Biochemist: How does a nanobody grip a helical surface where nonpolar side chains lie among acids and bases? Burying the former is favorable, but burying an unpaired charge is costly.

Structural biologist: That is the problem posed by our target, a bacterial four helix bundle protein. Every structure and binding outcome here is computed, with no measurement behind it.

Biochemist: The target sequence is MNYQSYKDLDIYKKAHKLAIEIHELSFKLPKFEMYEEGNQIRRSSKSVTSNIVEGFGRRRYKAEFVRFLTYSLASCDETRDHLDTLFETKSLKDKDKHGYFCEEYDHLGEMITNFIKSVELGHKTRIEDRVVNHKFLEGLWLKK

The starting nanobody, our first baseline, is EVQLVESGGGLVQAGGSLRLSCVASGIISSNINIAWYRQPPGNERDWVATIIRRLKLYADSVKGRFTVSRDNAKNTLYLQMNSLEPEDTATYYCWDIRSHIWGQGTLVTVSS

The two are predicted to dock like this:
């Protein structure tokens, strides 16, 4: 248990990789976007990651874990919306890159959604004296 | 910016039902992700339910009695409250997860 890290979560790995890719994309947008939608998408994509980390840190408490995972999912939706806006305003002109990021964030959103479902179904209601089943959190979900 | 307005609160006897509405206006993204909270008199706000994508999540105290739903055509979120108990008495708020904006609240009073 003490040796488990949020870095082992597939949702973290994918969110982190995409946040780096969005960071790089944002600096290739028109210069005015540096402090406009480019800044907003950098912030939202990194929020997907940071909310996963925060939720993992609170994972002993179902309500707290789920709460931060829903924040992460909302940031995923926000990032997806920024991608469409950037494409529709023609700041992001590359159709293949727009398609790639949209597919990747749609997939990430599904992964987070399914992870939330797994937490809701497998995580027992917190009882002050009951030990949380850490196996349900560590490996069986992450393989899916 | 998004604005949220709750309605549908009122006085109801224990065992009764109410349907709360949360109407969103202003700048609206393609998905409206809403959490319902309630604040009993003299107490802190407690989470009640969340609707995000296809997920409908409920506090243990309301599972089986409350249902969240969405009408995207009307930009409206609903909280259907059945089998109401006096402990459900509170001001009910909707909260937009993305913008952190709260509505003004609607009072629900459940008499015994």
């Amino acid at each position: 248990m003490n040796y488990q890290s949020y870095k082992d979560l597939d949702i973290y790995k994918k969110a982190h990789k995409l946040a780096i890719e969005i960071h790089e994309l944002s600096f290739k947008l028109p210069k005015f976007e540096m402090y406009e939608e480019g800044n907003q998408i950098r912030r939202s994509s990194k929020s997907v990651t940071s909310n996963i980390v925060e939720g993992f840190g609170r994972r002993r408490y179902k309500a707290e874990f789920v709460r931060f995972l829903t924040y992460s999912l909302a940031s995923c939706d926000e990032t997806r919306d920024h991608l469409d806006t950037l494409f529709e305003t023609k700041s992001l002109k590359d159709k293949d890159k727009h398609g790639y990021f949209c597919e990747e964030y749609d997939h990430l959103g599904e992964m987070i959604t399914n992870f939330i479902k797994s937490v809701e179904l497998g995580h027992k209601t917190r009882i002050e004296d009951r030990v949380v089943n850490h196996k349900f959190l560590e490996g069986l979900w992450l393989k899916k | 910016e998004v604005q949220l307005v709750e309605s549908g609160g009122g006085l109801v006897q224990a065992g009764g039902s109410l349907r709360l509405s949360c109407v969103a206006s202003g700048i609206i993204s393609s998905n409206i992700n809403i959490a319902w909270y309630r604040q009993p008199p003299g107490n802190e706000r407690d989470w009640v339910a969340t609707i995000i994508r296809r997920l409908k999540l409920y506090a243990d105290s309301v599972k089986g009695r409350f249902t969240v739903s969405r009408d995207n055509a009307k930009n409206t979120l609903y909280l259907q409250m059945n089998s109401l108990e006096p402990e459900d008495t509170a001001t009910y708020y909707c909260w937009d997860i993305r913008s952190h904006i709260w509505g003004q609240g609607t009072l629900v009073t459940v008499s015994s």

Numbering runs sequentially along each chain, without an antibody scheme. What does the nanobody mutant S29K/R53S/R98K do?

Structural biologist: Ser29 in CDR1 grazes the target's Asp81. Arg53 in CDR2 lies against Leu73 and Gly109 and pairs with Asp77, while Arg98 in CDR3 rests on Glu78 and pairs with Asp81. Predicted binding is greatly reduced, with no reliable pose. Losing Arg53's salt bridge may matter, but the changes cannot be separated.

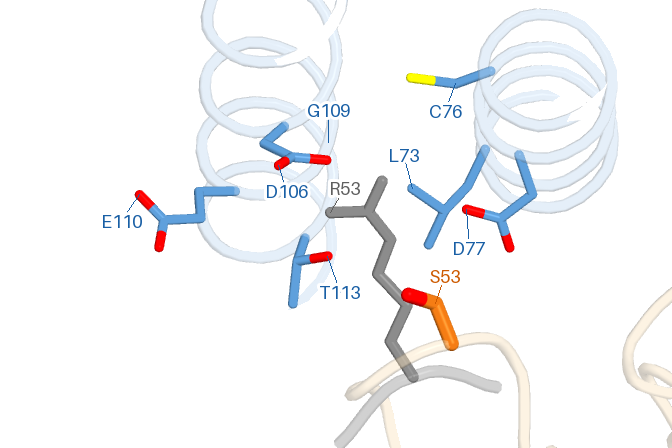
R53S near the target's Leu73, Asp77 and Gly109, with the old side chain gray, the new one orange and target residues blue. Here and below, any dashes link polar atoms that lie close in one sampled model; the text counts only contacts that most of the models share.

Biochemist: And N31G/R53Y/L55P?

Structural biologist: Besides replacing Arg53, this alters Asn31, which skims the target's Asp77, and Leu55, which covers its Thr113, Ile116 and Lys117. Predicted binding is sharply reduced, and no convincing complex emerges. Tyrosine cannot supply arginine's charge, and proline may distort CDR2.

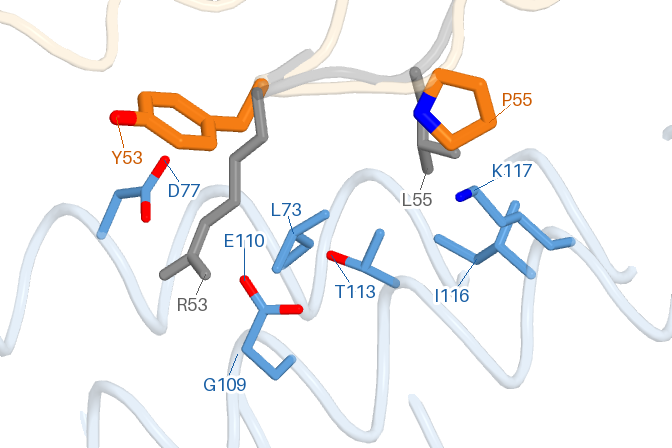
R53Y/L55P laid onto the baseline pose, near the target's Leu73, Asp77, Thr113 and Ile116.

Biochemist: What about R98G, removing the side chain that meets the target's Glu78 and Asp81?

Structural biologist: Predicted binding is improved, making this the baseline. Gly98 only brushes Ala74 and Glu78, and the nanobody's Ser29 settles against Asp81. Its Leu57 leaves Ile116, and its Lys63 loses both a salt bridge to Glu120 and an unfavorable neighbor, Lys62. The contacts offer no clear reason for the gain.

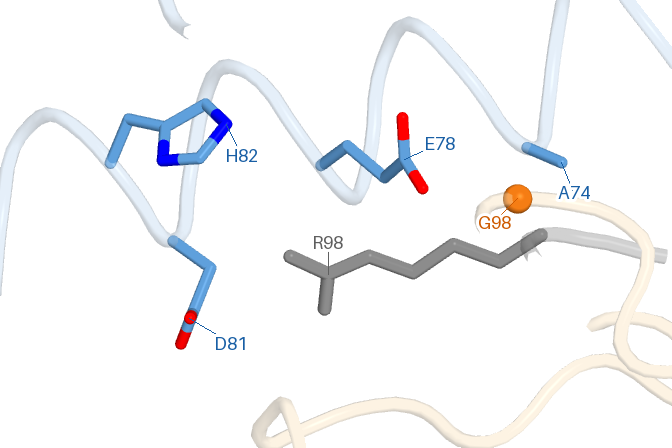
R98G beside the target's Ala74, Glu78 and Asp81.

Biochemist: Suppose we take L55I, where leucine meets the target's Thr113, Ile116 and Lys117?

Structural biologist: Predicted binding is greatly reduced. The nanobody adopts a different pose, with Ile55 against the target's Phe136. Branching nearer the backbone may fit poorly in this version of the interface.

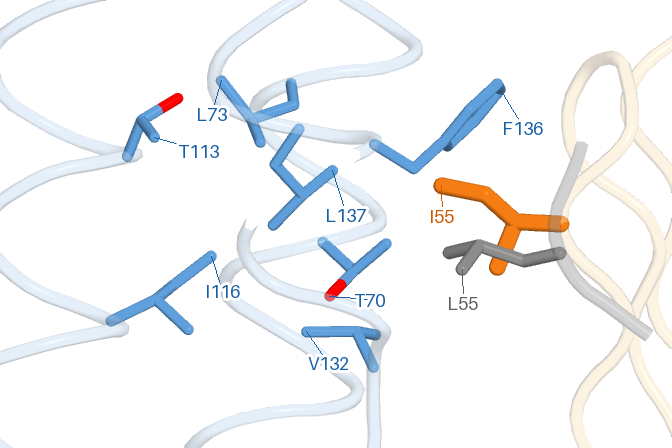
L55I with the target's Thr113, Ile116 and Phe136.

Biochemist: How does the charge reversal R54D fare?

Structural biologist: Arg54 in CDR2 pairs with the target's Glu110 and touches Thr113, but sits near the positive Lys117. With aspartate, predicted binding is reduced. The pose shifts and Asp54 pairs with Lys117, which apparently does not repay the lost contacts here.

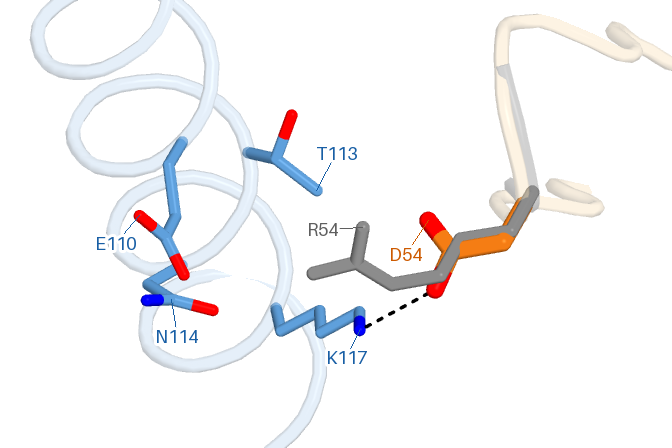
R54D among the target's Glu110, Thr113 and Lys117.

Biochemist: And N33Y/R53E/L55E?

Structural biologist: Asn33 in CDR1 hydrogen-bonds to the target's Asp77, Arg53 pairs with Asp77 and Glu110, and Leu55 covers the patch around Ile116. Predicted binding is strongly reduced, without a dependable pose. Plausibly Glu53 repels those acids, while Glu55 brings charge to a partly nonpolar surface.

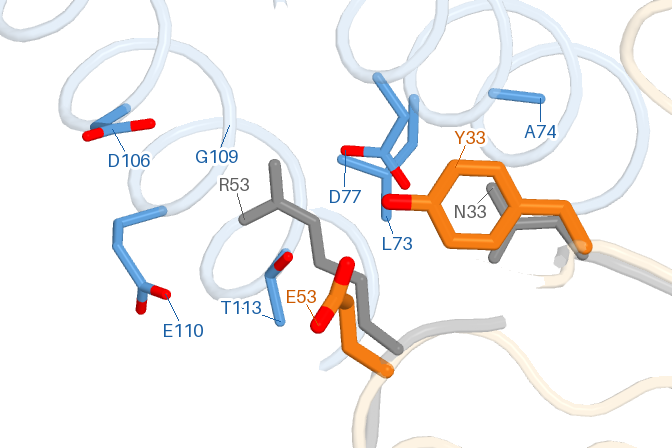
R53E/N33Y laid onto the baseline pose, near the target's Leu73, Asp77 and Glu110.

Biochemist: What happens with I52L?

Structural biologist: Ile52 in CDR2 nestles against the target's Thr70, Leu73 and Ala74. Predicted binding is greatly reduced by this single change, and the pose becomes uncertain. Leucine is comparably hydrophobic, so shape probably matters here.

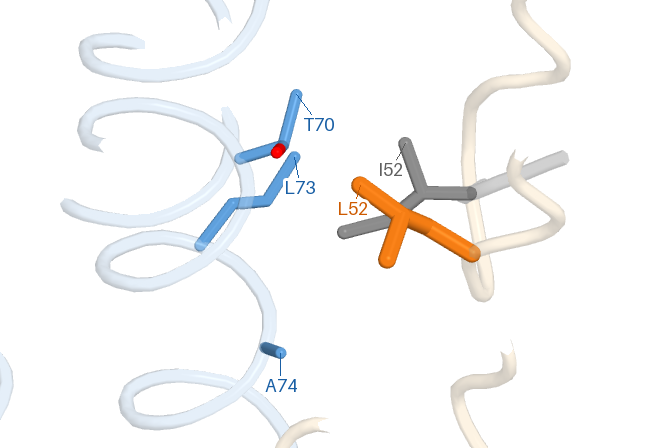
I52L facing the target's Thr70, Leu73 and Ala74.

Biochemist: Consider R54D/L57V/G98N.

Structural biologist: Arg54 meets the target's Glu110 and Thr113, Leu57 leans on Glu120, and Gly98 skims Ala74 and Glu78. Predicted binding is improved, and all three changes enter the baseline. In a shifted pose, Asp54 pairs with Lys117, Val57 reaches Val66, and Asn98 touches Ala74. The nanobody's Ser29 loosens from Asp81, but its framework joins in: Tyr37 hydrogen-bonds to Tyr71, and Trp47 lies against Ala63 and Arg67. That added surface may explain the gain. Since R54D alone is unfavorable, its partners evidently matter.

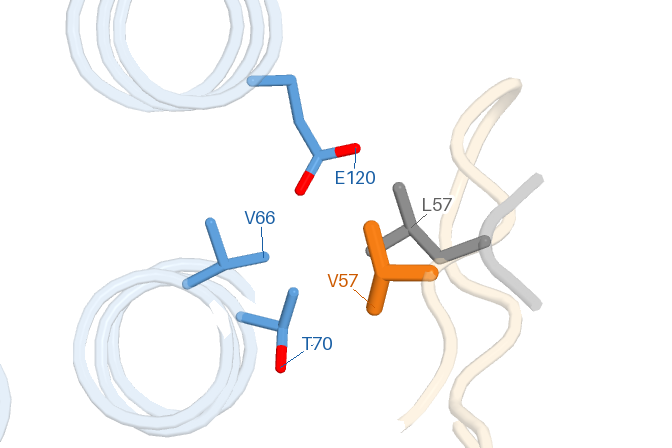
L57V with the target's Val66, Thr70 and Glu120.

Biochemist: Then S30V/T50M/L55V?

Structural biologist: Ser30 hydrogen-bonds to the target's Asp81, Thr50 sits on Thr70, and Leu55 still spans Thr113, Ile116 and Lys117. Predicted binding is greatly reduced. The pose moves, leaving Val30 grazing Arg80 and Asp84, Met50 on Tyr71, and Val55 on Ile116 alone. The nanobody's Ser29 and Asn31 gain hydrogen bonds, but its Tyr37, Trp47 and Val57 lose contacts, perhaps because the bulkier methionine displaces that side.

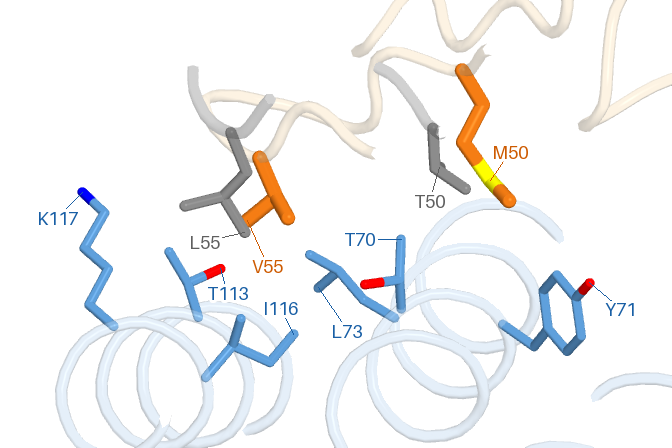
L55V/T50M near the target's Thr70, Tyr71 and Ile116.

Biochemist: What of L55I/I97L/N98R?

Structural biologist: Leu55 has those same partners, Ile97 in CDR3 lies on the target's Tyr71 and Ala74, and Asn98 touches Ala74. Here predicted binding is improved, so this becomes the baseline. Ile55 holds Thr113 and Ile116, Leu97 keeps isoleucine's partners, and Arg98 regains Glu78 and Asp81, although Asp54 loses its salt bridge. No single change can take the credit. Both Ile55 and Arg98 compare unfavorably earlier, so their value probably depends on the pose and neighboring residues.

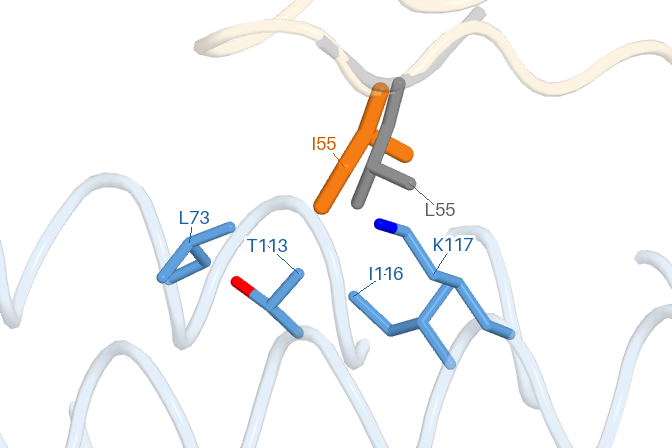
L55I beside the target's Thr113, Ile116 and Lys117.

Biochemist: Does I32L matter, given that Ile32 in CDR1 has no consistent target contact?

Structural biologist: Predicted binding is reduced. Leu32 makes no lasting contact either, and Asp54 even recovers its pairing with the target's Lys117. The contacts do not explain this; an effect on loop shape is possible.

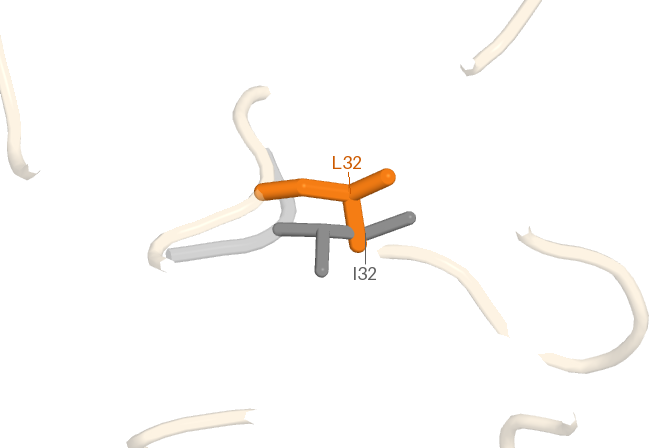
I32L, with no target residue close enough to draw.

Biochemist: And the combination N31S/I32L/S99R?

Structural biologist: None of the original residues steadily touches the target. Again predicted binding is reduced, and the replacements stay out of contact too. The nanobody's Asn33, Asp54 and His100 gain polar links to Asp77, Lys117 and Glu78, respectively, but its Trp95 leaves Tyr71. That lost packing may contribute, as may I32L itself.

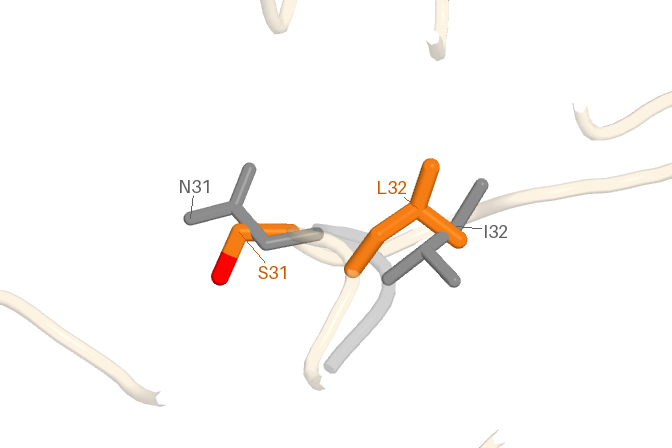
N31S/I32L, with no target residue near enough to show.

Biochemist: How about S29A/V57L/L97I?

Structural biologist: Ser29 grazes the target's Asp81, Val57 sits on Val66 and Thr70, and Leu97 meets Tyr71 and Ala74. Predicted binding is sharply reduced, with no trustworthy pose. Leu57 and Ile97 both occur in earlier baselines, so neither is inherently unsuitable, but the longer leucine might crowd the present arrangement.

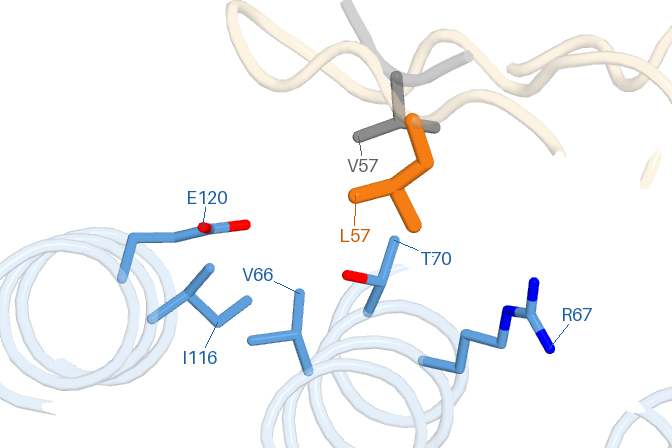
V57L near the target's Val66, Thr70 and Ile116.

Biochemist: What does L97P do at that contact with the target's Tyr71 and Ala74?

Structural biologist: Predicted binding is greatly reduced, although Pro97 touches the same residues. Contacts alone cannot account for it. Proline restricts the backbone and lacks an amide hydrogen, which could disturb CDR3.

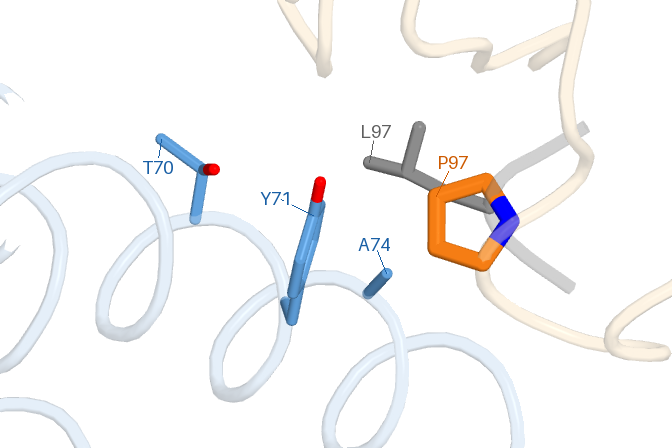
L97P against the target's Tyr71 and Ala74.

Biochemist: And S29R/I52N/I55V?

Structural biologist: Ser29 skims the target's Asp81, Ile52 fits against Thr70, Leu73 and Ala74, and Ile55 covers Thr113 and Ile116. Predicted binding is strongly reduced, and no pose is credible. Polar asparagine is a likely contributor, given how sensitive position 52 is even to leucine.

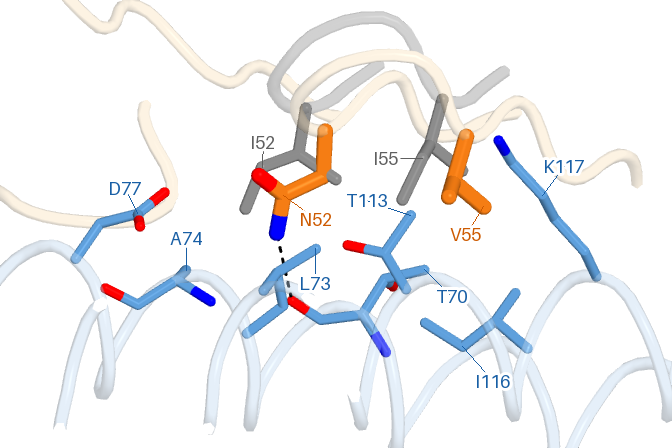
I52N/I55V near the target's Thr70, Leu73, Ala74 and Ile116.

Biochemist: Which design comes out best overall?

Structural biologist: The one carrying R54D/L55I/L57V/I97L, with position 98 back to arginine. Its modelled interface is confident, and predicted binding is greatly improved over the start. Its sequence is EVQLVESGGGLVQAGGSLRLSCVASGIISSNINIAWYRQPPGNERDWVATIIRDIKVYADSVKGRFTVSRDNAKNTLYLQMNSLEPEDTATYYCWDLRSHIWGQGTLVTVSS

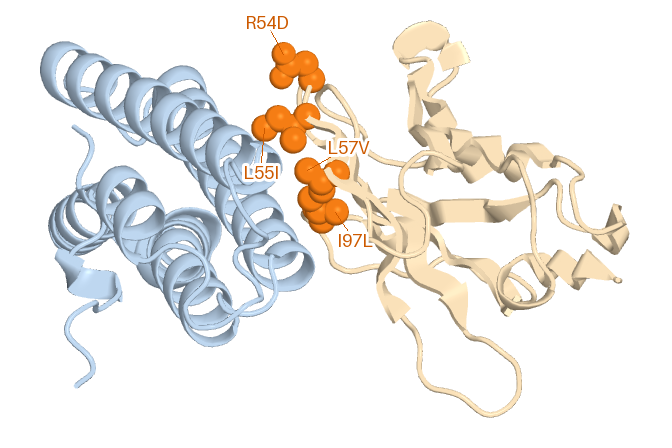
The whole final complex, with the target pale blue, the nanobody pale orange and side chains that differ from the start as orange spheres.

Biochemist: So what does this target want from a binder?

Structural biologist: The predictions favor closely fitted hydrophobic side chains along its helices. The nanobody's Ile52 covers the target's Thr70, Leu73 and Ala74, Ile55 meets Thr113 and Ile116, and compact Val57 and Thr50 sit around Thr70. Trp95 and Leu97 engage Tyr71, while the framework aromatics Tyr37 and Trp47 extend the interface toward Arg67.

At the acidic edge, they favor Arg53 opposite the target's Asp77, though it is never changed alone. Arg98 opposite Asp81 suits the final design but is dispensable earlier, and extra salt bridges do not guarantee a gain.

They argue against replacing Ile52, even with leucine, against proline at 97, and against leucine at 32. Less certainly, they disfavor methionine at 50 and proline, glutamate or valine at 55. At positions 54, 55 and 98, the preferred side chain appears to depend on the rest of the interface.